# Mutating a minibinder against a halobacterial output domain

The starting design is a 63-residue minibinder that lays two helices against its target, a halobacterial output domain-containing protein from Halobacteriales. All structures and binding effects described here are computed, not measured.

Target sequence: MSEMAESATRVVLSYDPAGIDEVSRFWVEDELGSDDVAEHLRDAHGTLAEGDAVEEFVSKGCGVPVSVTLRVERVDGGAEIGNETAINVRPWD

Starting design: SPEIEAVAEEYLKIARQIRRRIREAEEAGNEVNAEYYERLLRELYDDFVMVIEFLAERERANQ

Predicted structure:
Amino acid sequence: MSEMAESATRVVLSYDPAGIDEVSRFWVEDELGSDDVAEHLRDAHGTLAEGDAVEEFVSKGCGVPVSVTLRVERVDGGAEIGNETAINVRPWD
Amino acid sequence: SPEIEAVAEEYLKIARQIRRRIREAEEAGNEVNAEYYERLLRELYDDFVMVIEFLAERERANQ
């Protein structure tokens, strides 16, 4: 039997809500939980490790997108990010 | 006008950052990433056009 590289089953990322303008926060948080952002994050990163930080532009529905720093809080399973890796984004604290 | 030029420079700075990410995604073959950033760039340019048109009309009205 061949060994197969293990994919992460889930990655938990966090952000600081104080870094998002109050007017845009609801939209940005909704976008951060969207399938579009999850698909983008899975495709953009081959591996992620706890303690990594990534900076992402996130839509606020119109206008200039907002830059959000996402910190990797936890990686379950292997370190490789694949099509089936669940992406969970939550506010820090 | 200096006001319009300052606003345009701010938008173009952000647009350059997004275009760089599009180029990097295309070079890596990451079509999903490229499409993600292309959508953000379209949103930015739509807003840019509206803001510039607003400022230009305001300047004409003040003359």

The binder's first helix rests on target strand residues Phe57, Val64 and Pro65. Its second runs from the target helix bearing His40 and Asp43, across Phe57, to the target loop at Gly63. Below, residues belong to the binder unless identified as the target's.

## Trial 1: histidine in place of Asp47

There is reason to expect that histidine in place of Asp47 weakens binding. The aspartate, on the second helix, lies against target Gly63. The variant cannot be placed reliably, so its contacts offer no explanation.

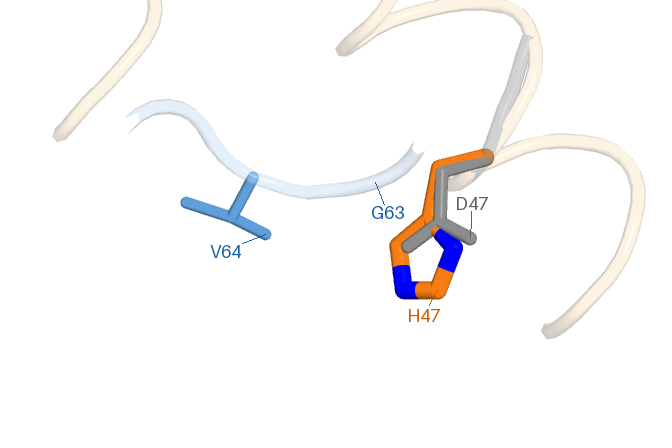
Histidine (orange) in place of Asp47 (gray), with target Gly63 and Val64 (blue). Only one of the repeated predictions is pictured each time, with dashes for its possible hydrogen bonds; the description keeps to bonds found in a majority of the models.

## Trial 2: tyrosine in place of Ile18

With tyrosine in place of Ile18, the predicted grip loosens greatly. The isoleucine reaches from the first helix to target Phe57 and Pro65. The variant's pose is uncertain, but a larger, polar-tipped ring may not fit this nonpolar patch.

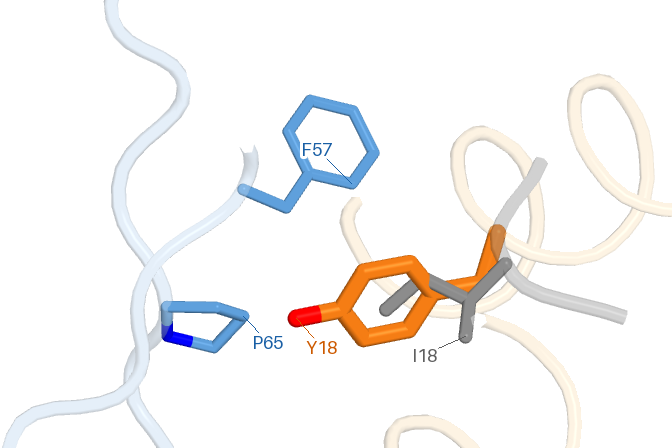
Tyrosine in place of Ile18, with target Phe57 and Pro65.

## Trial 3: tyrosine in place of Glu31, alanine in place of Leu40 and Leu44

Together, these second-helix mutations sharply weaken predicted affinity. Glu31 has no steady partner, whereas Leu40 touches target Phe57, Ser59 and Pro65, and Leu44 shares that proline. No dependable pose emerges. Shortening both leucines plausibly removes hydrophobic contact, though no mutation is isolated.

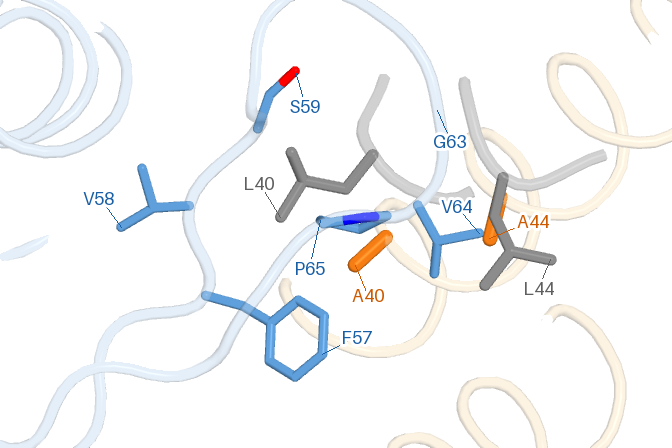
Alanine in place of Leu40 and Leu44, with target Phe57, Ser59, Val64 and Pro65.

## Trial 4: lysine in place of Arg39, threonine in place of Leu40, tryptophan in place of Leu44

Computed affinity after these mutations stands far below that of the starting design. Arg39 originally forms salt bridges with target Glu31 and Asp36, while the leucines cover target Pro65. Lysine keeps the charge, threonine is smaller and more polar, and tryptophan adds bulk. Without a reliable pose, the cause stays unresolved.

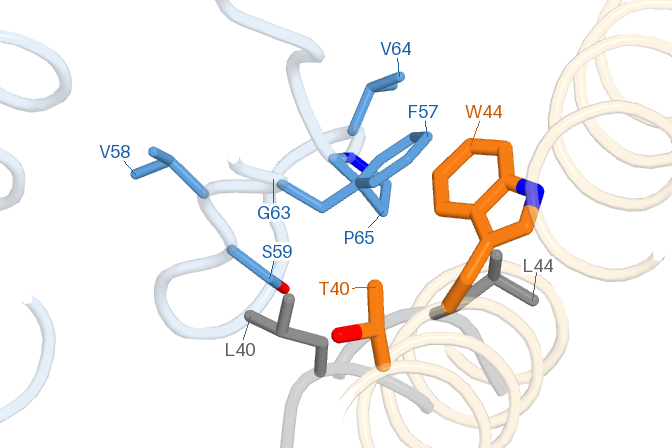
Threonine in place of Leu40 and tryptophan in place of Leu44, with target Phe57, Ser59, Val64 and Pro65.

## Trial 5: arginine in place of Asp47

In modelled binding, arginine in place of Asp47 is a large step backward. A long cation replaces the short acid beside target Gly63. It may suit that loop poorly, but the variant's placement is too uncertain to tell.

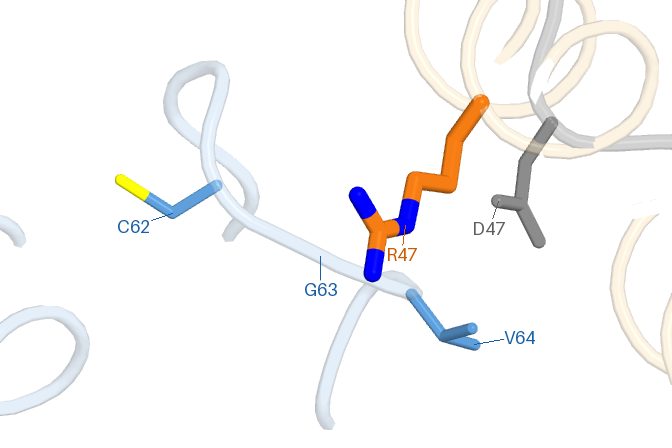
Arginine in place of Asp47, with target Cys62, Gly63 and Val64.

## Trial 6: tyrosine in place of Arg21

Tyrosine in place of Arg21 is expected to make binding much weaker. This first-helix arginine lies against target Phe57 and hydrogen-bonds to the backbone of target Glu55. A rigid ring may be unable to do both, although no trustworthy pose confirms this.

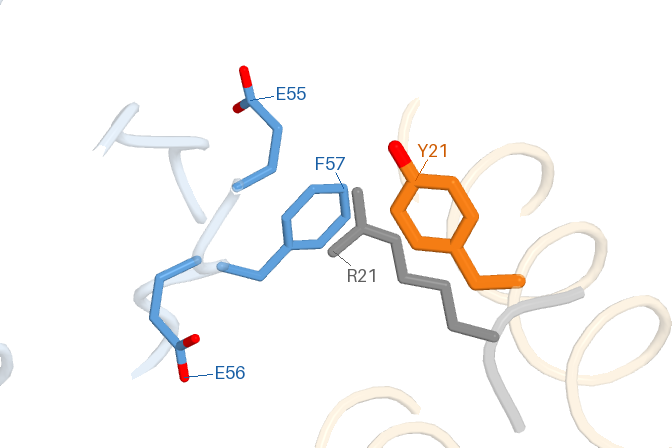
Tyrosine in place of Arg21, with target Glu55, Glu56 and Phe57.

## Trial 7: isoleucine in place of Leu40

With isoleucine in place of Leu40, the predicted grip neither tightens nor loosens appreciably. Both isomers touch target Phe57, Ser59 and Pro65, which may explain the tolerance. Among nearby shifts, Glu43 gains contact with the target loop and Tyr37 loses its hydrogen bond to target His40. The starting design remains the best design so far.

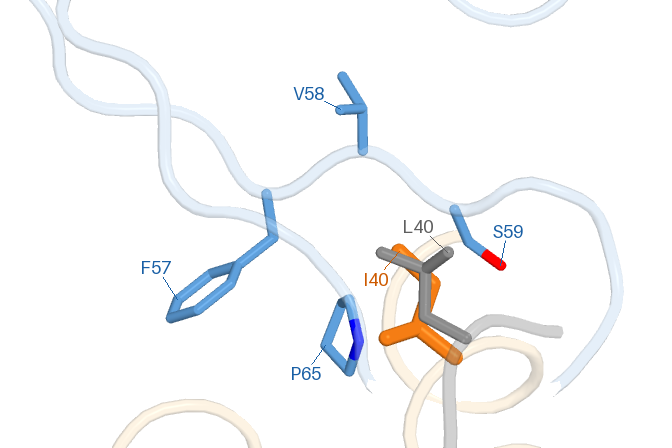
Isoleucine in place of Leu40, with target Phe57, Val58, Ser59 and Pro65.

## Trial 8: lysine in place of Asn30, aspartate in place of Glu43, tyrosine in place of Leu44

These mutations improve predicted affinity and are carried forward. Asn30, in the loop between the helices, only grazes target Asp43. Lysine lies against target Asp43 and Ala44 and hydrogen-bonds to the latter's backbone, bringing positive charge near an acid.

At binder position 43, the shorter acid trades a hydrogen bond to target Ser59 for contact with target Gly63. Tyr44 retains contact with target Pro65 and adds a backbone-to-backbone hydrogen bond with target Gly63, while Tyr11 and Ile14 lose contact with target Val64. The gain cannot be assigned to one mutation here.

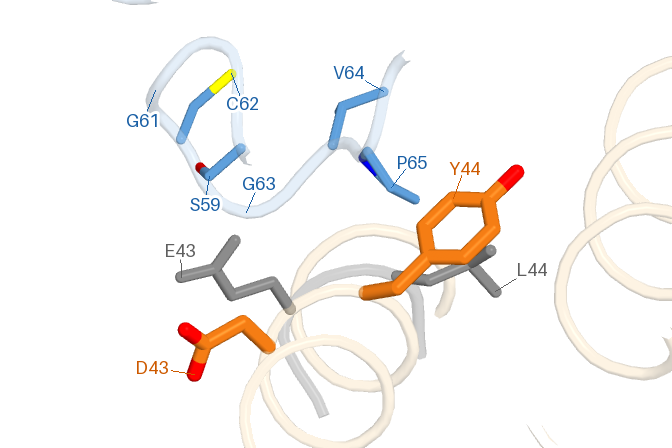
Tyrosine in place of Leu44 and aspartate in place of Glu43, with target Ser59 and Gly61 through Pro65.

## Trial 9: leucine in place of Ile14

Computed affinity with leucine in place of Ile14 stands about level with that of the best design so far. Either side chain only brushes target Phe57 and Pro65 from the first helix, so the swap probably matters little. Asp47 gains contact with target Cys62, but Ile14 stays.

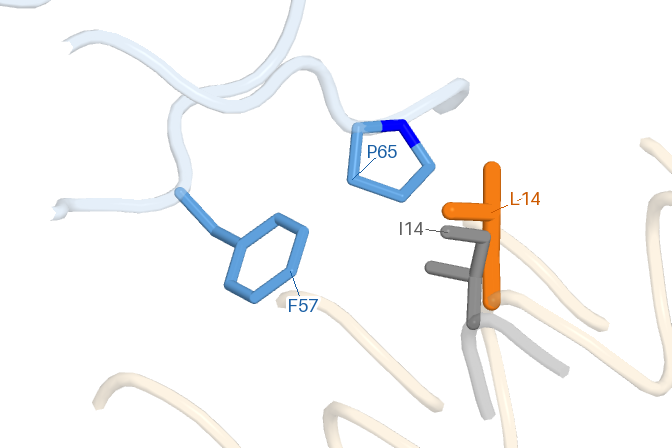
Leucine in place of Ile14, with target Phe57 and Pro65.

## Trial 10: histidine in place of Asp47

In modelled binding, histidine in place of Asp47 improves on the best design so far and is kept. The aspartate scarcely reaches target Cys62 and Val64, whereas histidine hydrogen-bonds to the cysteine's backbone and rests against the valine. The same mutation is unfavorable in trial 1, suggesting that the changes at neighboring positions 43 and 44 now position it to engage the loop.

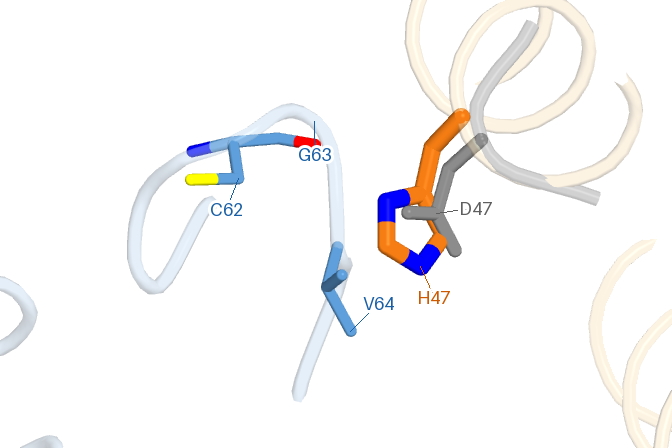
Histidine in place of Asp47, with target Cys62, Gly63 and Val64.

## Trial 11: methionine in place of Asn33

There is reason to expect that methionine in place of Asn33 strengthens binding, and it is carried forward. This second-helix position exchanges a hydrogen bond to target His40 for packing against it, retaining contact with target Ala44 and a backbone hydrogen bond to target Asp43. Tyr37 gains a hydrogen bond to target His40 but loses packing against target Glu56. Methionine may thus cover the histidine while tyrosine satisfies its polarity.

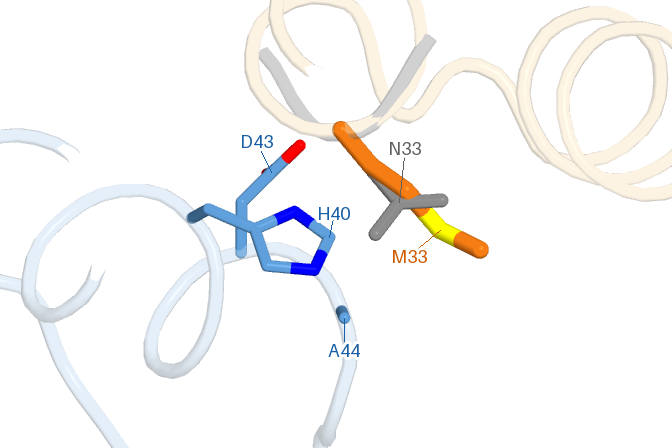
Methionine in place of Asn33, with target His40, Asp43 and Ala44.

## Trial 12: leucine in place of Tyr44

With leucine in place of Tyr44, the predicted grip loosens. Leucine touches target Val64 instead of Pro65, and the backbone bond with target Gly63 disappears. His47 also loses its bond to target Cys62, and Ile18 its contact with target Pro65. This reversion isolates a contribution from Tyr44, which stays.

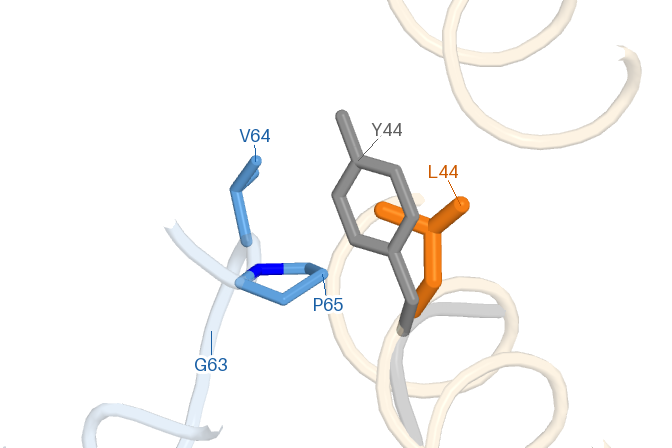
Leucine in place of Tyr44, with target Gly63, Val64 and Pro65.

## Trial 13: histidine in place of Arg21

Histidine in place of Arg21 weakens predicted affinity and is dropped. It still meets target Phe57 but makes no bond to the backbone of target Glu55, and Tyr37 loses its bond to target His40. Alongside trial 6, this suggests that arginine's reach as a hydrogen-bond donor matters.

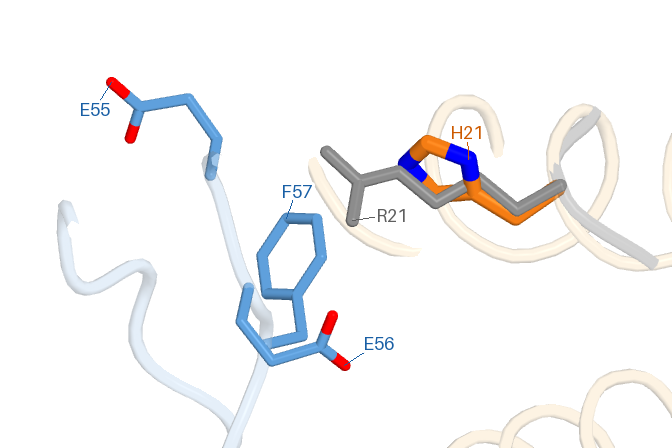
Histidine in place of Arg21, with target Glu55, Glu56 and Phe57.

## Trial 14: phenylalanine in place of Arg21, glutamate in place of Lys30, arginine in place of Leu40

Computed affinity after these mutations stands far below that of the best design so far, and the pose is unresolved. Phenylalanine's side chain cannot hydrogen-bond to target Glu55, glutamate may repel target Asp43, and arginine puts charge where leucine meets target Phe57. Any of these could contribute.

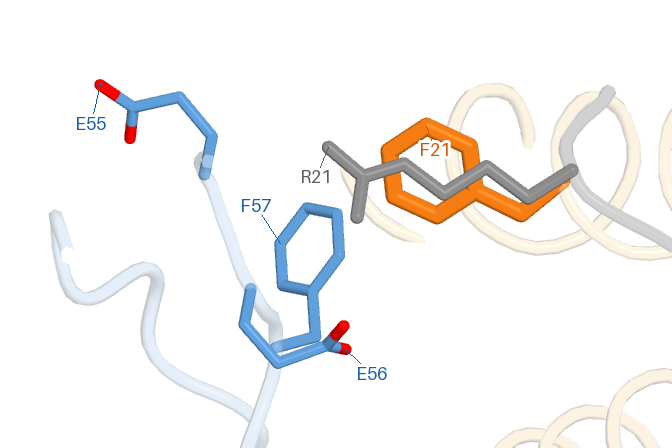
Phenylalanine in place of Arg21, laid onto the earlier design's pose, with target Glu55, Glu56 and Phe57.

## Trial 15: arginine in place of Tyr44

In modelled binding, arginine in place of Tyr44 is a large step backward. Contact with target Pro65 survives, but the backbone bond with target Gly63 is lost, as are His47's bond to target Cys62 and Leu40's contact with target Ser59. Like leucine, arginine seems less able than tyrosine to seat the helix against the loop.

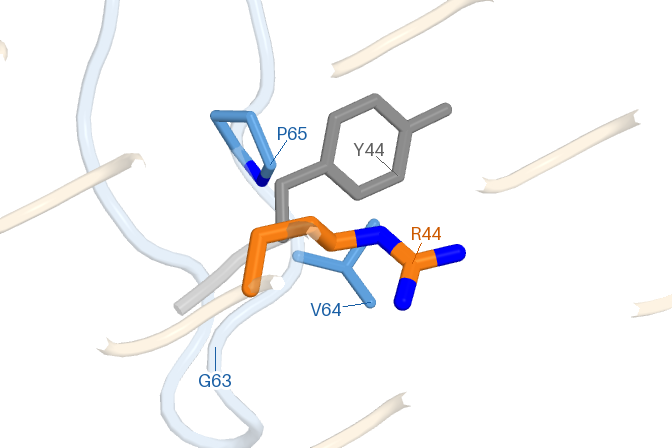
Arginine in place of Tyr44, with target Gly63, Val64 and Pro65.

## Trial 16: isoleucine in place of Val32, methionine in place of Leu40, phenylalanine in place of Tyr44

These mutations are expected to leave binding about the same and are not kept. Ile32 preserves valine's contacts with target Glu39 and Asp43. Met40 touches target Phe57, Val58 and Pro65, while Phe44 covers target Val64 and Pro65 without the bond to target Gly63. Arg21 gains a salt bridge with target Glu56, but Ile18 and Tyr37 lose contact with target Phe57. Gains and losses may cancel.

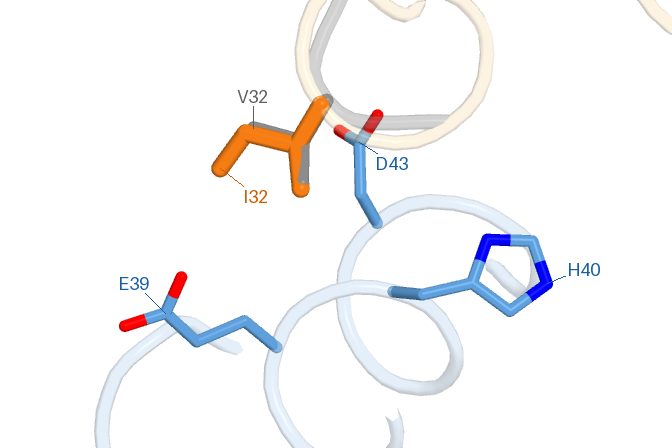
Isoleucine in place of Val32, with target Glu39, His40 and Asp43.

## The final design and what the target wants

The best design overall comes from trial 11 and is predicted to bind far better than the start, with a confidently modelled interface. Its new residues are Lys30, Met33, Asp43, Tyr44 and His47.

Final design: SPEIEAVAEEYLKIARQIRRRIREAEEAGKEVMAEYYERLLRDYYDHFVMVIEFLAERERANQ

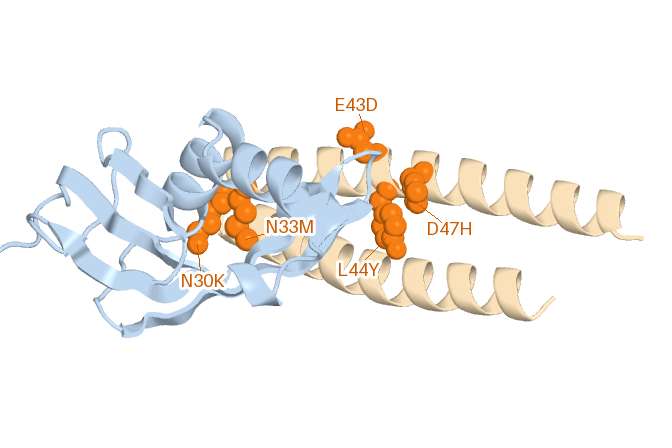
The final complex, with the target pale blue, the binder pale orange and side chains that differ from the start as orange spheres.

Around target Phe57, the predictions favor aliphatic side chains at binder positions 18 and 40, and arginine at 21 to reach the strand's backbone. Tyr36 and Tyr37 also pack and hydrogen-bond here, though neither is varied. Along the target helix, they favor methionine at 33 and, less certainly, lysine at 30, with Arg39 pairing with target Asp36. At the target loop, they favor tyrosine, or possibly phenylalanine, at 44, and histidine at 47 once the trial 8 mutations are present.

The predictions argue against tyrosine at 18, rings at 21, leucine or arginine at 44 and, at least in the starting design, arginine at 47. Small, polar or charged residues at 40 also look unfavorable, although each is tested only alongside other mutations.